# Variants of a minibinder against ribosomal protein bL21

The target was the large ribosomal subunit protein bL21 from Chlorobiales.

Target sequence: MQALIEISDKQYLVKKGDTLFVPRQQTAIGDTMEISSMATIDGANTVLNPAVSVKAKVLGHVKDDKVVVFKKKRRKRYQSRNGHRQQMTQIEVVSL

Starting binder sequence: GRMMARRIIRRSRRVAREHPTRETRRIVRFIVNLLLEITPGTSEAEVADRVRVAGAILRAAIIMLNQ

The predicted pose of the binder on its target:
Amino acid sequence: MQALIEISDKQYLVKKGDTLFVPRQQTAIGDTMEISSMATIDGANTVLNPAVSVKAKVLGHVKDDKVVVFKKKRRKRYQSRNGHRQQMTQIEVVSL
Amino acid sequence: GRMMARRIIRRSRRVAREHPTRETRRIVRFIVNLLLEITPGTSEAEVADRVRVAGAILRAAIIMLNQ
Repeated sequence: MQALIEISDKQYLVKKGDTLFVPRQQTAIGDTMEISSMATIDGANTVLNPAVSVKAKVLGHVKDDKVVVFKKKRRKRYQSRNGHRQQMTQIEVVSL
Repeated sequence: GRMMARRIIRRSRRVAREHPTRETRRIVRFIVNLLLEITPGTSEAEVADRVRVAGAILRAAIIMLNQ
């Protein structure tokens, strides 16, 4: 059984036991998020906009050390905003 | 395979034009993006799985819109 979810305007197709990195969430490590599903897919049985929520446990919060912003062969470079870190949360899907 | 993926994309875009609601556009955007990630390097098993999922969602959307 899979579910289509949306977190911070990004869509993910998930199933029970999946781990994934999503944009930073406020939920504390070890706590569970409830995420509304846009669709569930269970064999031939597909349901759009179900009332069922996906539950995901927060495993950790991490920062990406940098976003790749250096361009080869750029002679006029703005140095502002280089090295921005993307904050991410790792989650594990515990139930669908 | 890949030919079916292109057909699903075309059908999905037509559905979004015929039913221009926010919800329909969100669903169609997912279908199209899921299939546009297919490259020549994508395995046939992954292509088949993406086509299966996209087709199931599209069929369910069409059924919902015809109610």

All structures and binding effects described here were predicted by computation, and none was measured.

## 1. R26K and R29D

The first trial altered helix 2 of the binder, where R26 formed a salt bridge with target E6 and lay against target M38, and R29 grazed target Q11. Compared with the starting design, R26K with R29D was predicted to reduce affinity. No reliable pose emerged. Aspartate may have been repelled by E6, although the swaps were not separated. The starting design remained the parent sequence, the best so far and the basis for the next trial.

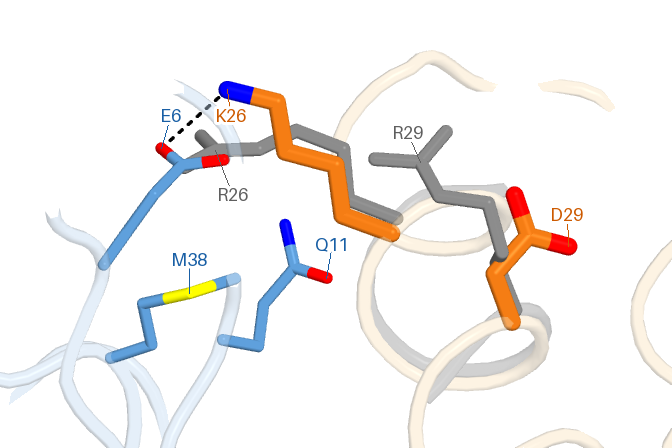
R26K and R29D are shown with target E6, Q11 and M38, with old side chains in gray, new ones in orange and target residues in blue. Throughout, dashed lines are the polar contacts of just the one model drawn; the description keeps to bonds found in a majority of the models.

## 2. A56S, I57L and A60L

In binder helix 3, A56 brushed target T46, I57 rested on target I41, and A60 sat against target T46 and L48. Under A56S, I57L and A60L, predicted affinity went down. The variant could not be placed with confidence. The new shapes may have fitted poorly, but no single swap could be blamed.

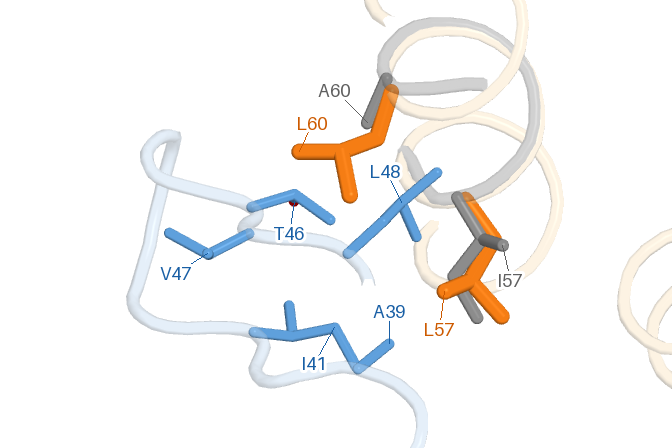
A60L and I57L are laid onto the parent's pose beside target I41, T46 and L48.

## 3. R26Y

R26Y alone replaced the arginine that contacted target E6 and M38. Against the target, it made for a worse predicted binder. The pose was uncertain. Tyrosine can pack against methionine but carries no positive charge, so loss of the salt bridge was a likely cause.

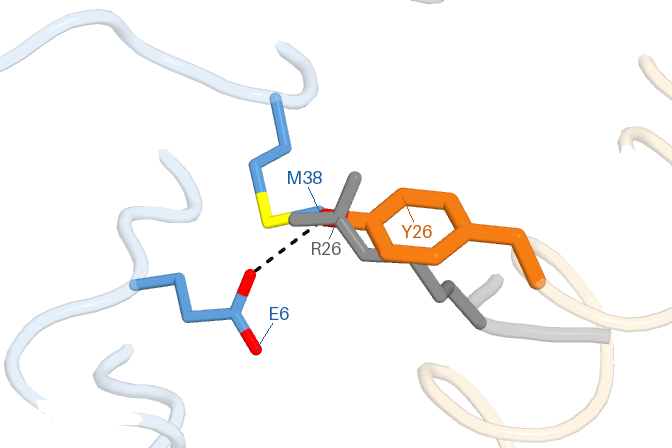
R26Y is shown with target E6 and M38.

## 4. I27L, F30Y and V53T

Binder I27 lay against target L48, binder F30 against target L4, Q11 and L13, and binder V53 against target L13. Compared with the parent sequence, I27L, F30Y and V53T together were predicted to reduce affinity. No dependable complex was obtained. Tyrosine and threonine added hydroxyl groups at largely nonpolar contacts, where burying them may have been costly.

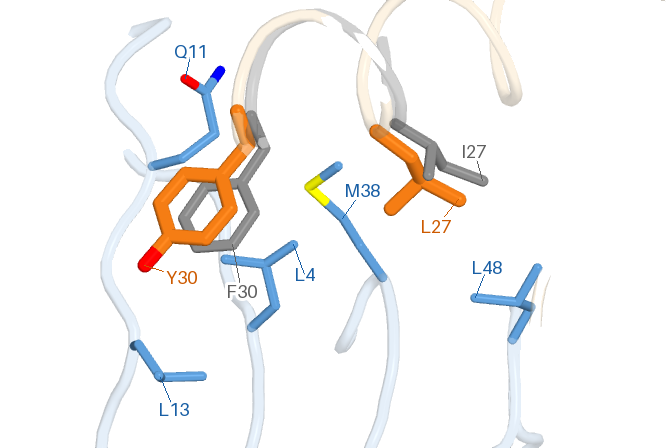
F30Y and I27L are shown with target L4, Q11, L13 and L48.

## 5. R26N

R26N put a short, neutral amide in place of the arginine that reached target E6 and M38. Under this swap, computed affinity fell. The binder's placement was unresolved, but asparagine presumably lacked both the charge and the length for those contacts.

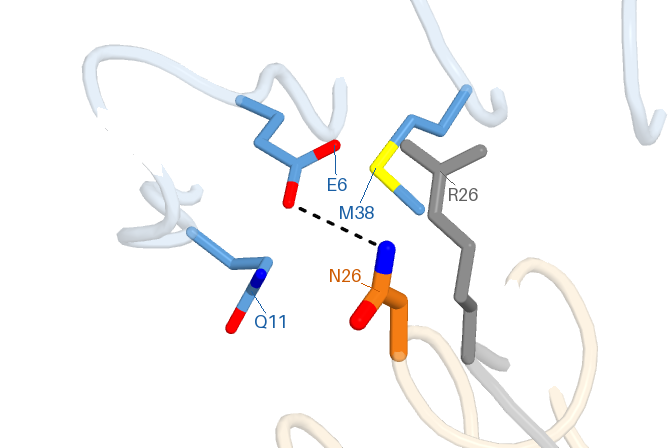
R26N is shown with target E6, Q11 and M38.

## 6. R26L and R29K

R26L exchanged the partner of target E6 and M38 for a hydrophobic residue, while R29K kept a positive charge near target Q11. The pair made for a worse binder in the prediction, with no trustworthy pose. Given the earlier single swaps, loss of binder R26 was the likelier cause.

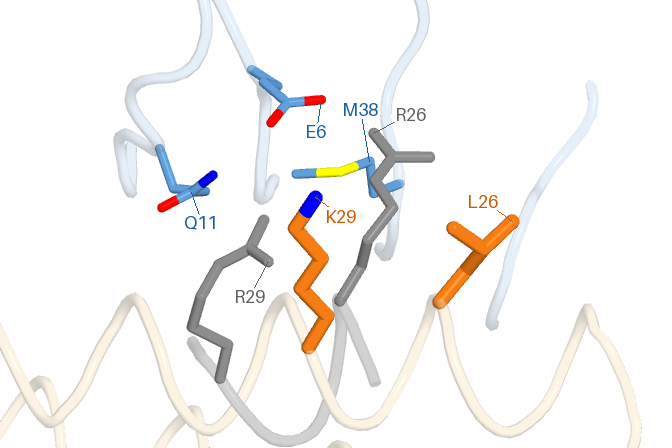
R26L and R29K are shown with target E6, Q11 and M38.

## 7. R29K and A60E

Binder R29 lightly touched target Q11, and binder A60 rested on target T46 and L48. Relative to the parent sequence, R29K with A60E was predicted to roughly preserve affinity, and neither swap was retained.

K29 formed a salt bridge with target E6, and E60 kept alanine's contacts, perhaps through its methylene groups. Binder N33 gained a hydrogen bond to target Q11, and binder V53 replaced I57 against target I41. These changes appeared to balance.

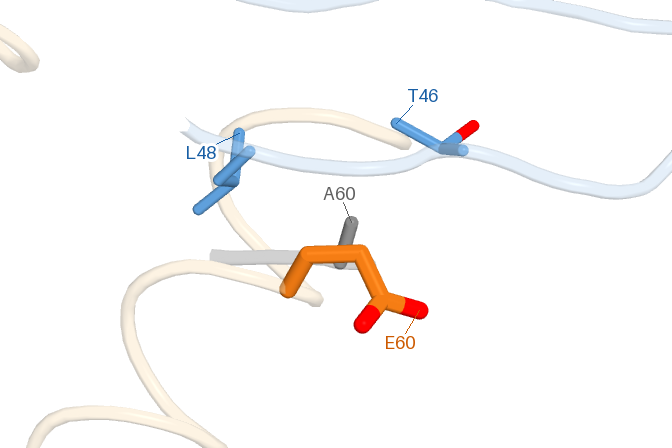
A60E is shown with target T46 and L48.

## 8. R29Q

R29Q neutralized the helix 2 residue that grazed target Q11. Under this swap, predicted affinity dropped, and no clear pose was found. So light a contact did not explain the loss. Since lysine had been tolerated, a positive charge near the acidic target residues E6 and D9 may have mattered.

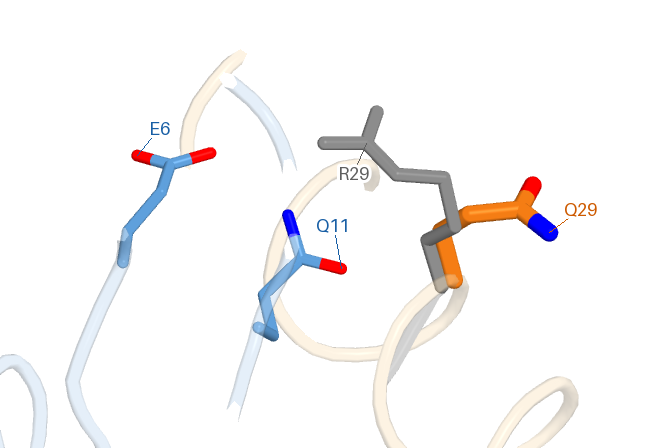
R29Q is shown with target E6 and Q11.

## 9. R29V, A60L and A61L

Binder R29 and A61 made glancing contacts with target Q11 and L48, respectively, and binder A60 lay on target T46 and L48. Together, R29V, A60L and A61L made for a worse predicted binder. Its position on the target was uncertain. The lost charge at position 29 could have sufficed, leaving the effect of the leucines unknown.

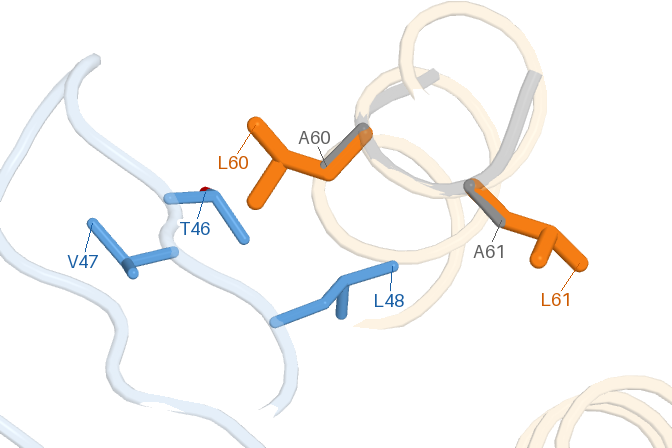
A60L and A61L are laid onto the parent's pose beside target T46, V47 and L48.

## 10. A61Y

A61Y enlarged the helix 3 alanine that only just reached target L48. Compared with the parent sequence, it was predicted to leave affinity about the same, and it was not kept. Y61 packed against L48, but the added contact may have been offset by the cost of accommodating a bulky, partly polar ring.

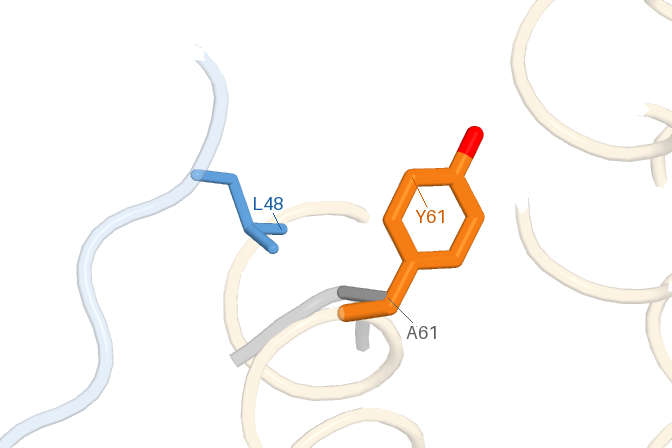
A61Y is shown with target L48.

## 11. I27F and A56G

Binder I27, in helix 2, rested on target L48, and binder A56, in helix 3, brushed target T46. Under I27F and A56G, predicted affinity went up sharply, and the variant became the parent sequence.

F27 contacted both M38 and L48 of the target, while G56 still only brushed T46. Binder R52 gained a hydrogen bond to the backbone of target G43, and binder I57 lost its packing on target I41. The ring may have filled the hydrophobic surface more fully, and glycine may have let helix 3 settle differently, but neither swap was tested alone.

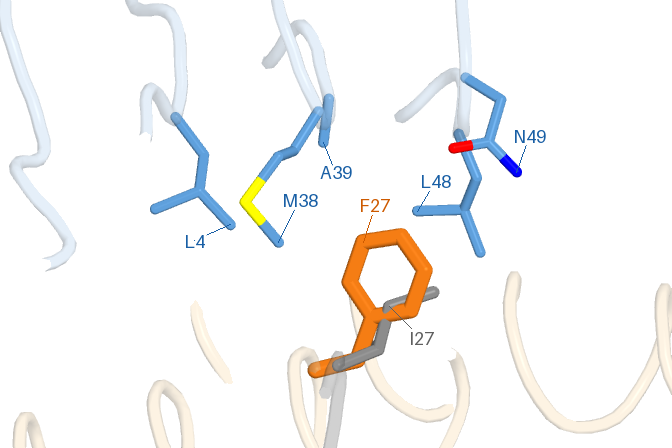
I27F is shown with target L4, M38 and L48.

## 12. V53S

V53S placed a small polar residue where valine in helix 3 had lain against target L13. It made for a far worse predicted binder. S53 only skimmed target Q2, L13 and I41. Binder R52 lost its hydrogen bond to target G43, although binder I57 regained target I41. Valine's nonpolar bulk probably helped seat this helix.

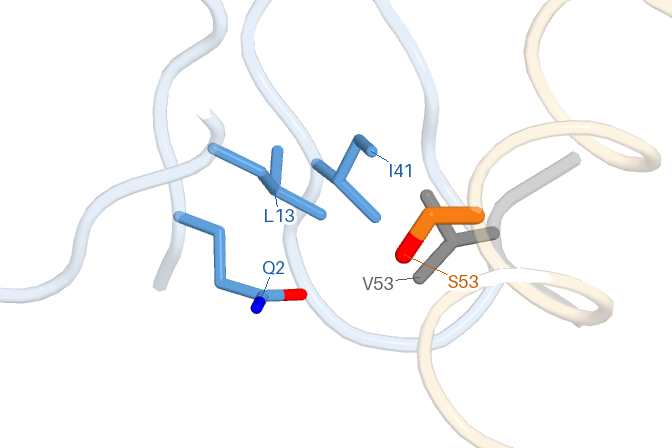
V53S is shown with target Q2, L13 and I41.

## 13. I57H, A60E and A61Q

Binder I57 lightly touched target L4, T46 and L48, binder A60 sat on target T46 and L48, and binder A61 grazed that same leucine. Compared with the parent sequence, I57H, A60E and A61Q were predicted to reduce affinity greatly. No reliable pose resulted. A60E had been tolerated earlier, so the other swaps, or the combined polarity facing a hydrophobic surface, were more likely responsible.

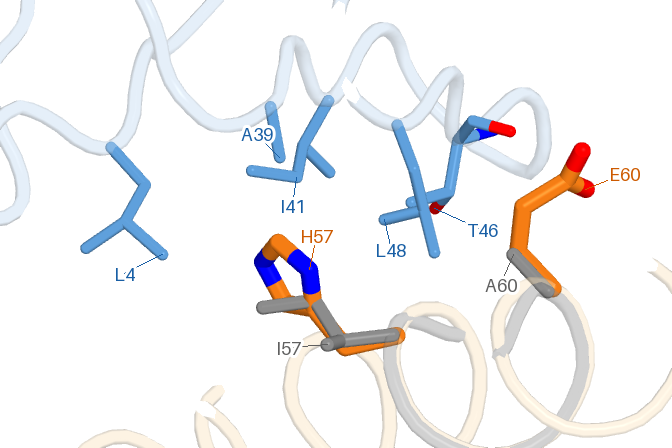
I57H and A60E are laid onto the parent's pose beside target L4, I41, T46 and L48.

## 14. F30L

F30L removed the helix 2 aromatic ring that, in this parent sequence, packed against target L4. Under the swap, computed affinity fell steeply. L30 contacted target L4, Q11 and M38, binder F27 shifted from target M38 to N49, and binder N33 hydrogen-bonded to target Q11. The contacts alone did not explain the loss, though the flat ring may have helped hold F27 in place.

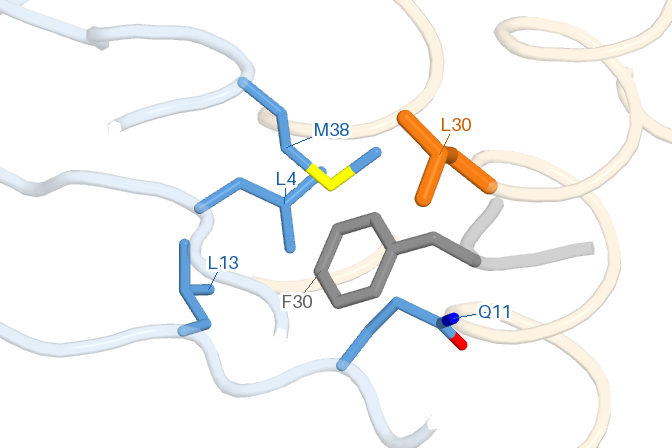
F30L is shown with target L4, Q11, L13 and M38.

## 15. A61L

A61L, now alone, extended the alanine at the edge of target L48. It made for a better predicted binder and entered the parent sequence. L61 packed against L48, probably burying more nonpolar surface. Tyrosine had reached the same residue without a predicted gain, which suggested that an aliphatic shape fitted better, although the parent sequences differed.

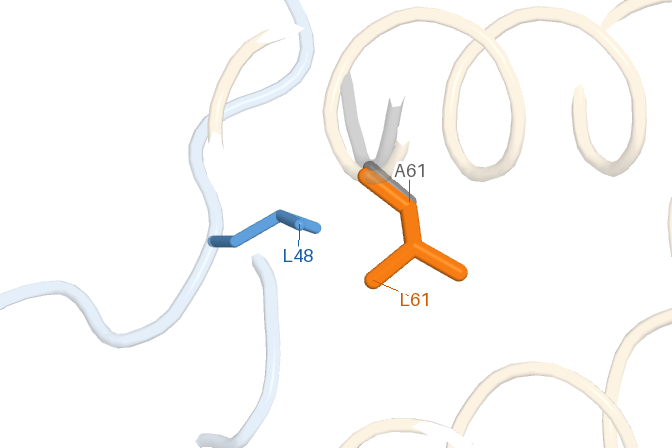
A61L is shown with target L48.

## 16. R22M, F27E and F30Y

In binder helix 2, R22 grazed target D9, F27 covered target L4, M38 and L48, and F30 lay on target L4, Q11 and L13. Relative to the parent sequence, R22M, F27E and F30Y were predicted to reduce affinity severely. The complex could not be modelled with confidence. A carboxylate in the hydrophobic site of F27 was a plausible cause, though the other swaps may have contributed.

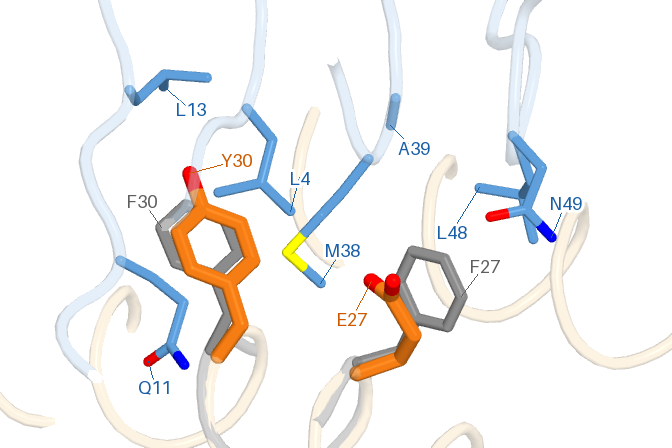
F30Y and F27E are laid onto the parent's pose beside target L4, Q11, L13, M38 and L48.

## 17. F30W

F30W enlarged the ring resting on target L4, Q11 and L13. Under this swap, predicted affinity went down by a wide margin. W30 touched the same residues, so the contacts offered no explanation. Together with F30L, the result suggested a site closely matched to phenylalanine in size and shape.

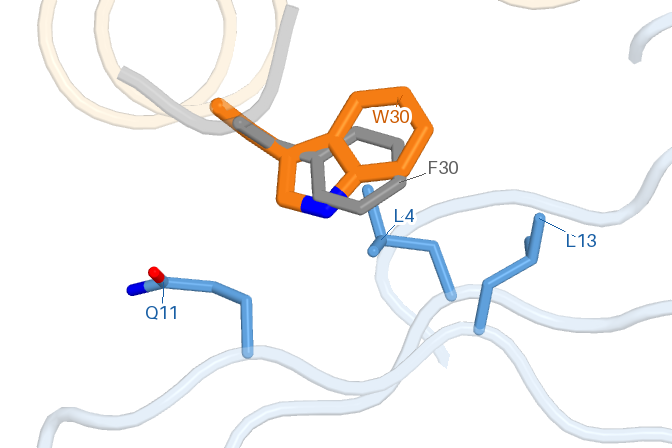
F30W is shown with target L4, Q11 and L13.

## 18. G1M, L34H and A48R

Binder G1 at the N-terminus, L34 in helix 2 and A48 in helix 3 had no persistent contact with the target. G1M, L34H and A48R together made for a better predicted binder, which became the parent sequence.

H34 brushed target L13, while M1 and R48 still made no lasting contact. Binder R26 and F30 gained backbone hydrogen bonds to target Q11, and binder L61 lost its packing on target L48. A small shift in the binder's seating may have been responsible, but no individual swap could be credited.

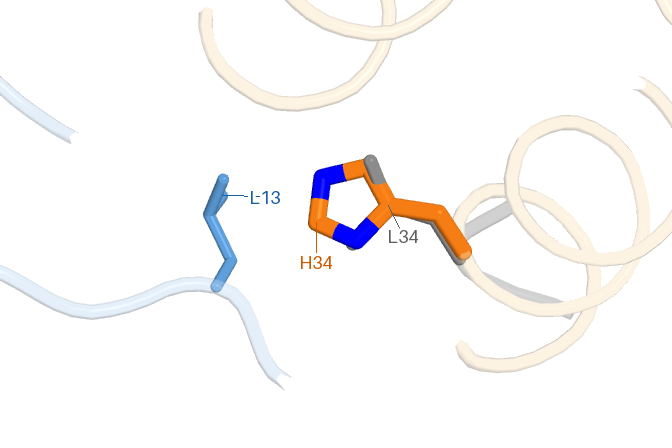
L34H is shown with target L13.

## 19. M1G and A60E

M1G restored glycine at a terminus with no stable target contact, and A60E replaced the alanine lying on target L48. Compared with the parent sequence, the pair was predicted to roughly preserve affinity and was not adopted. E60 contacted target T46 and L48, while G1 remained unengaged. Unless the effects cancelled, methionine had contributed little and position 60 again tolerated glutamate.

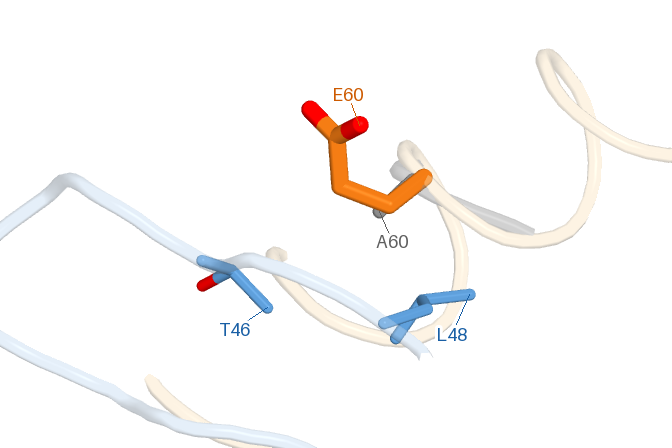
A60E is shown with target T46 and L48.

## The resulting design and the target's preferences

The best design came from trial 18. It carried G1M, I27F, L34H, A48R, A56G and A61L, and was predicted to bind far better than the starting design, with a confidently modelled interface.

Final binder sequence: MRMMARRIIRRSRRVAREHPTRETRRFVRFIVNHLLEITPGTSEAEVRDRVRVAGGILRALIIMLNQ

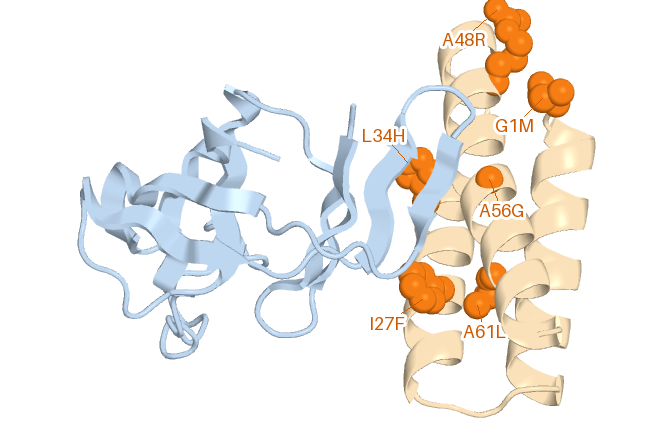
The final complex is shown with the target in pale blue, the binder in pale orange and side chains that differ from the start as orange spheres.

The predictions favored a hydrophobic center on binder helix 2, with F30 on target L4, Q11 and L13, and F27, introduced together with G56, on target M38 and L48. On helix 3 they favored nonpolar V53 against target I41, with A60 and M64 against target L48. Leucine was preferred to alanine at binder position 61, although its packing did not persist in the final model.

Around this center, the predictions favored arginine at binder position 26, paired with target E6, and a positive charge at position 29, where arginine hydrogen-bonded to the backbone of target D9. Hydrogen bonds from binder E23 to target N49 and from binder R52 to the backbone of target G43 completed the modelled rim, though neither position was varied.

The predictions disfavored replacing binder R26, removing the positive charge at position 29, putting leucine or tryptophan at position 30, or putting serine at position 53. Combinations that placed polar residues at binder positions 27 or 57 also fared poorly, whereas position 60 could accept glutamate.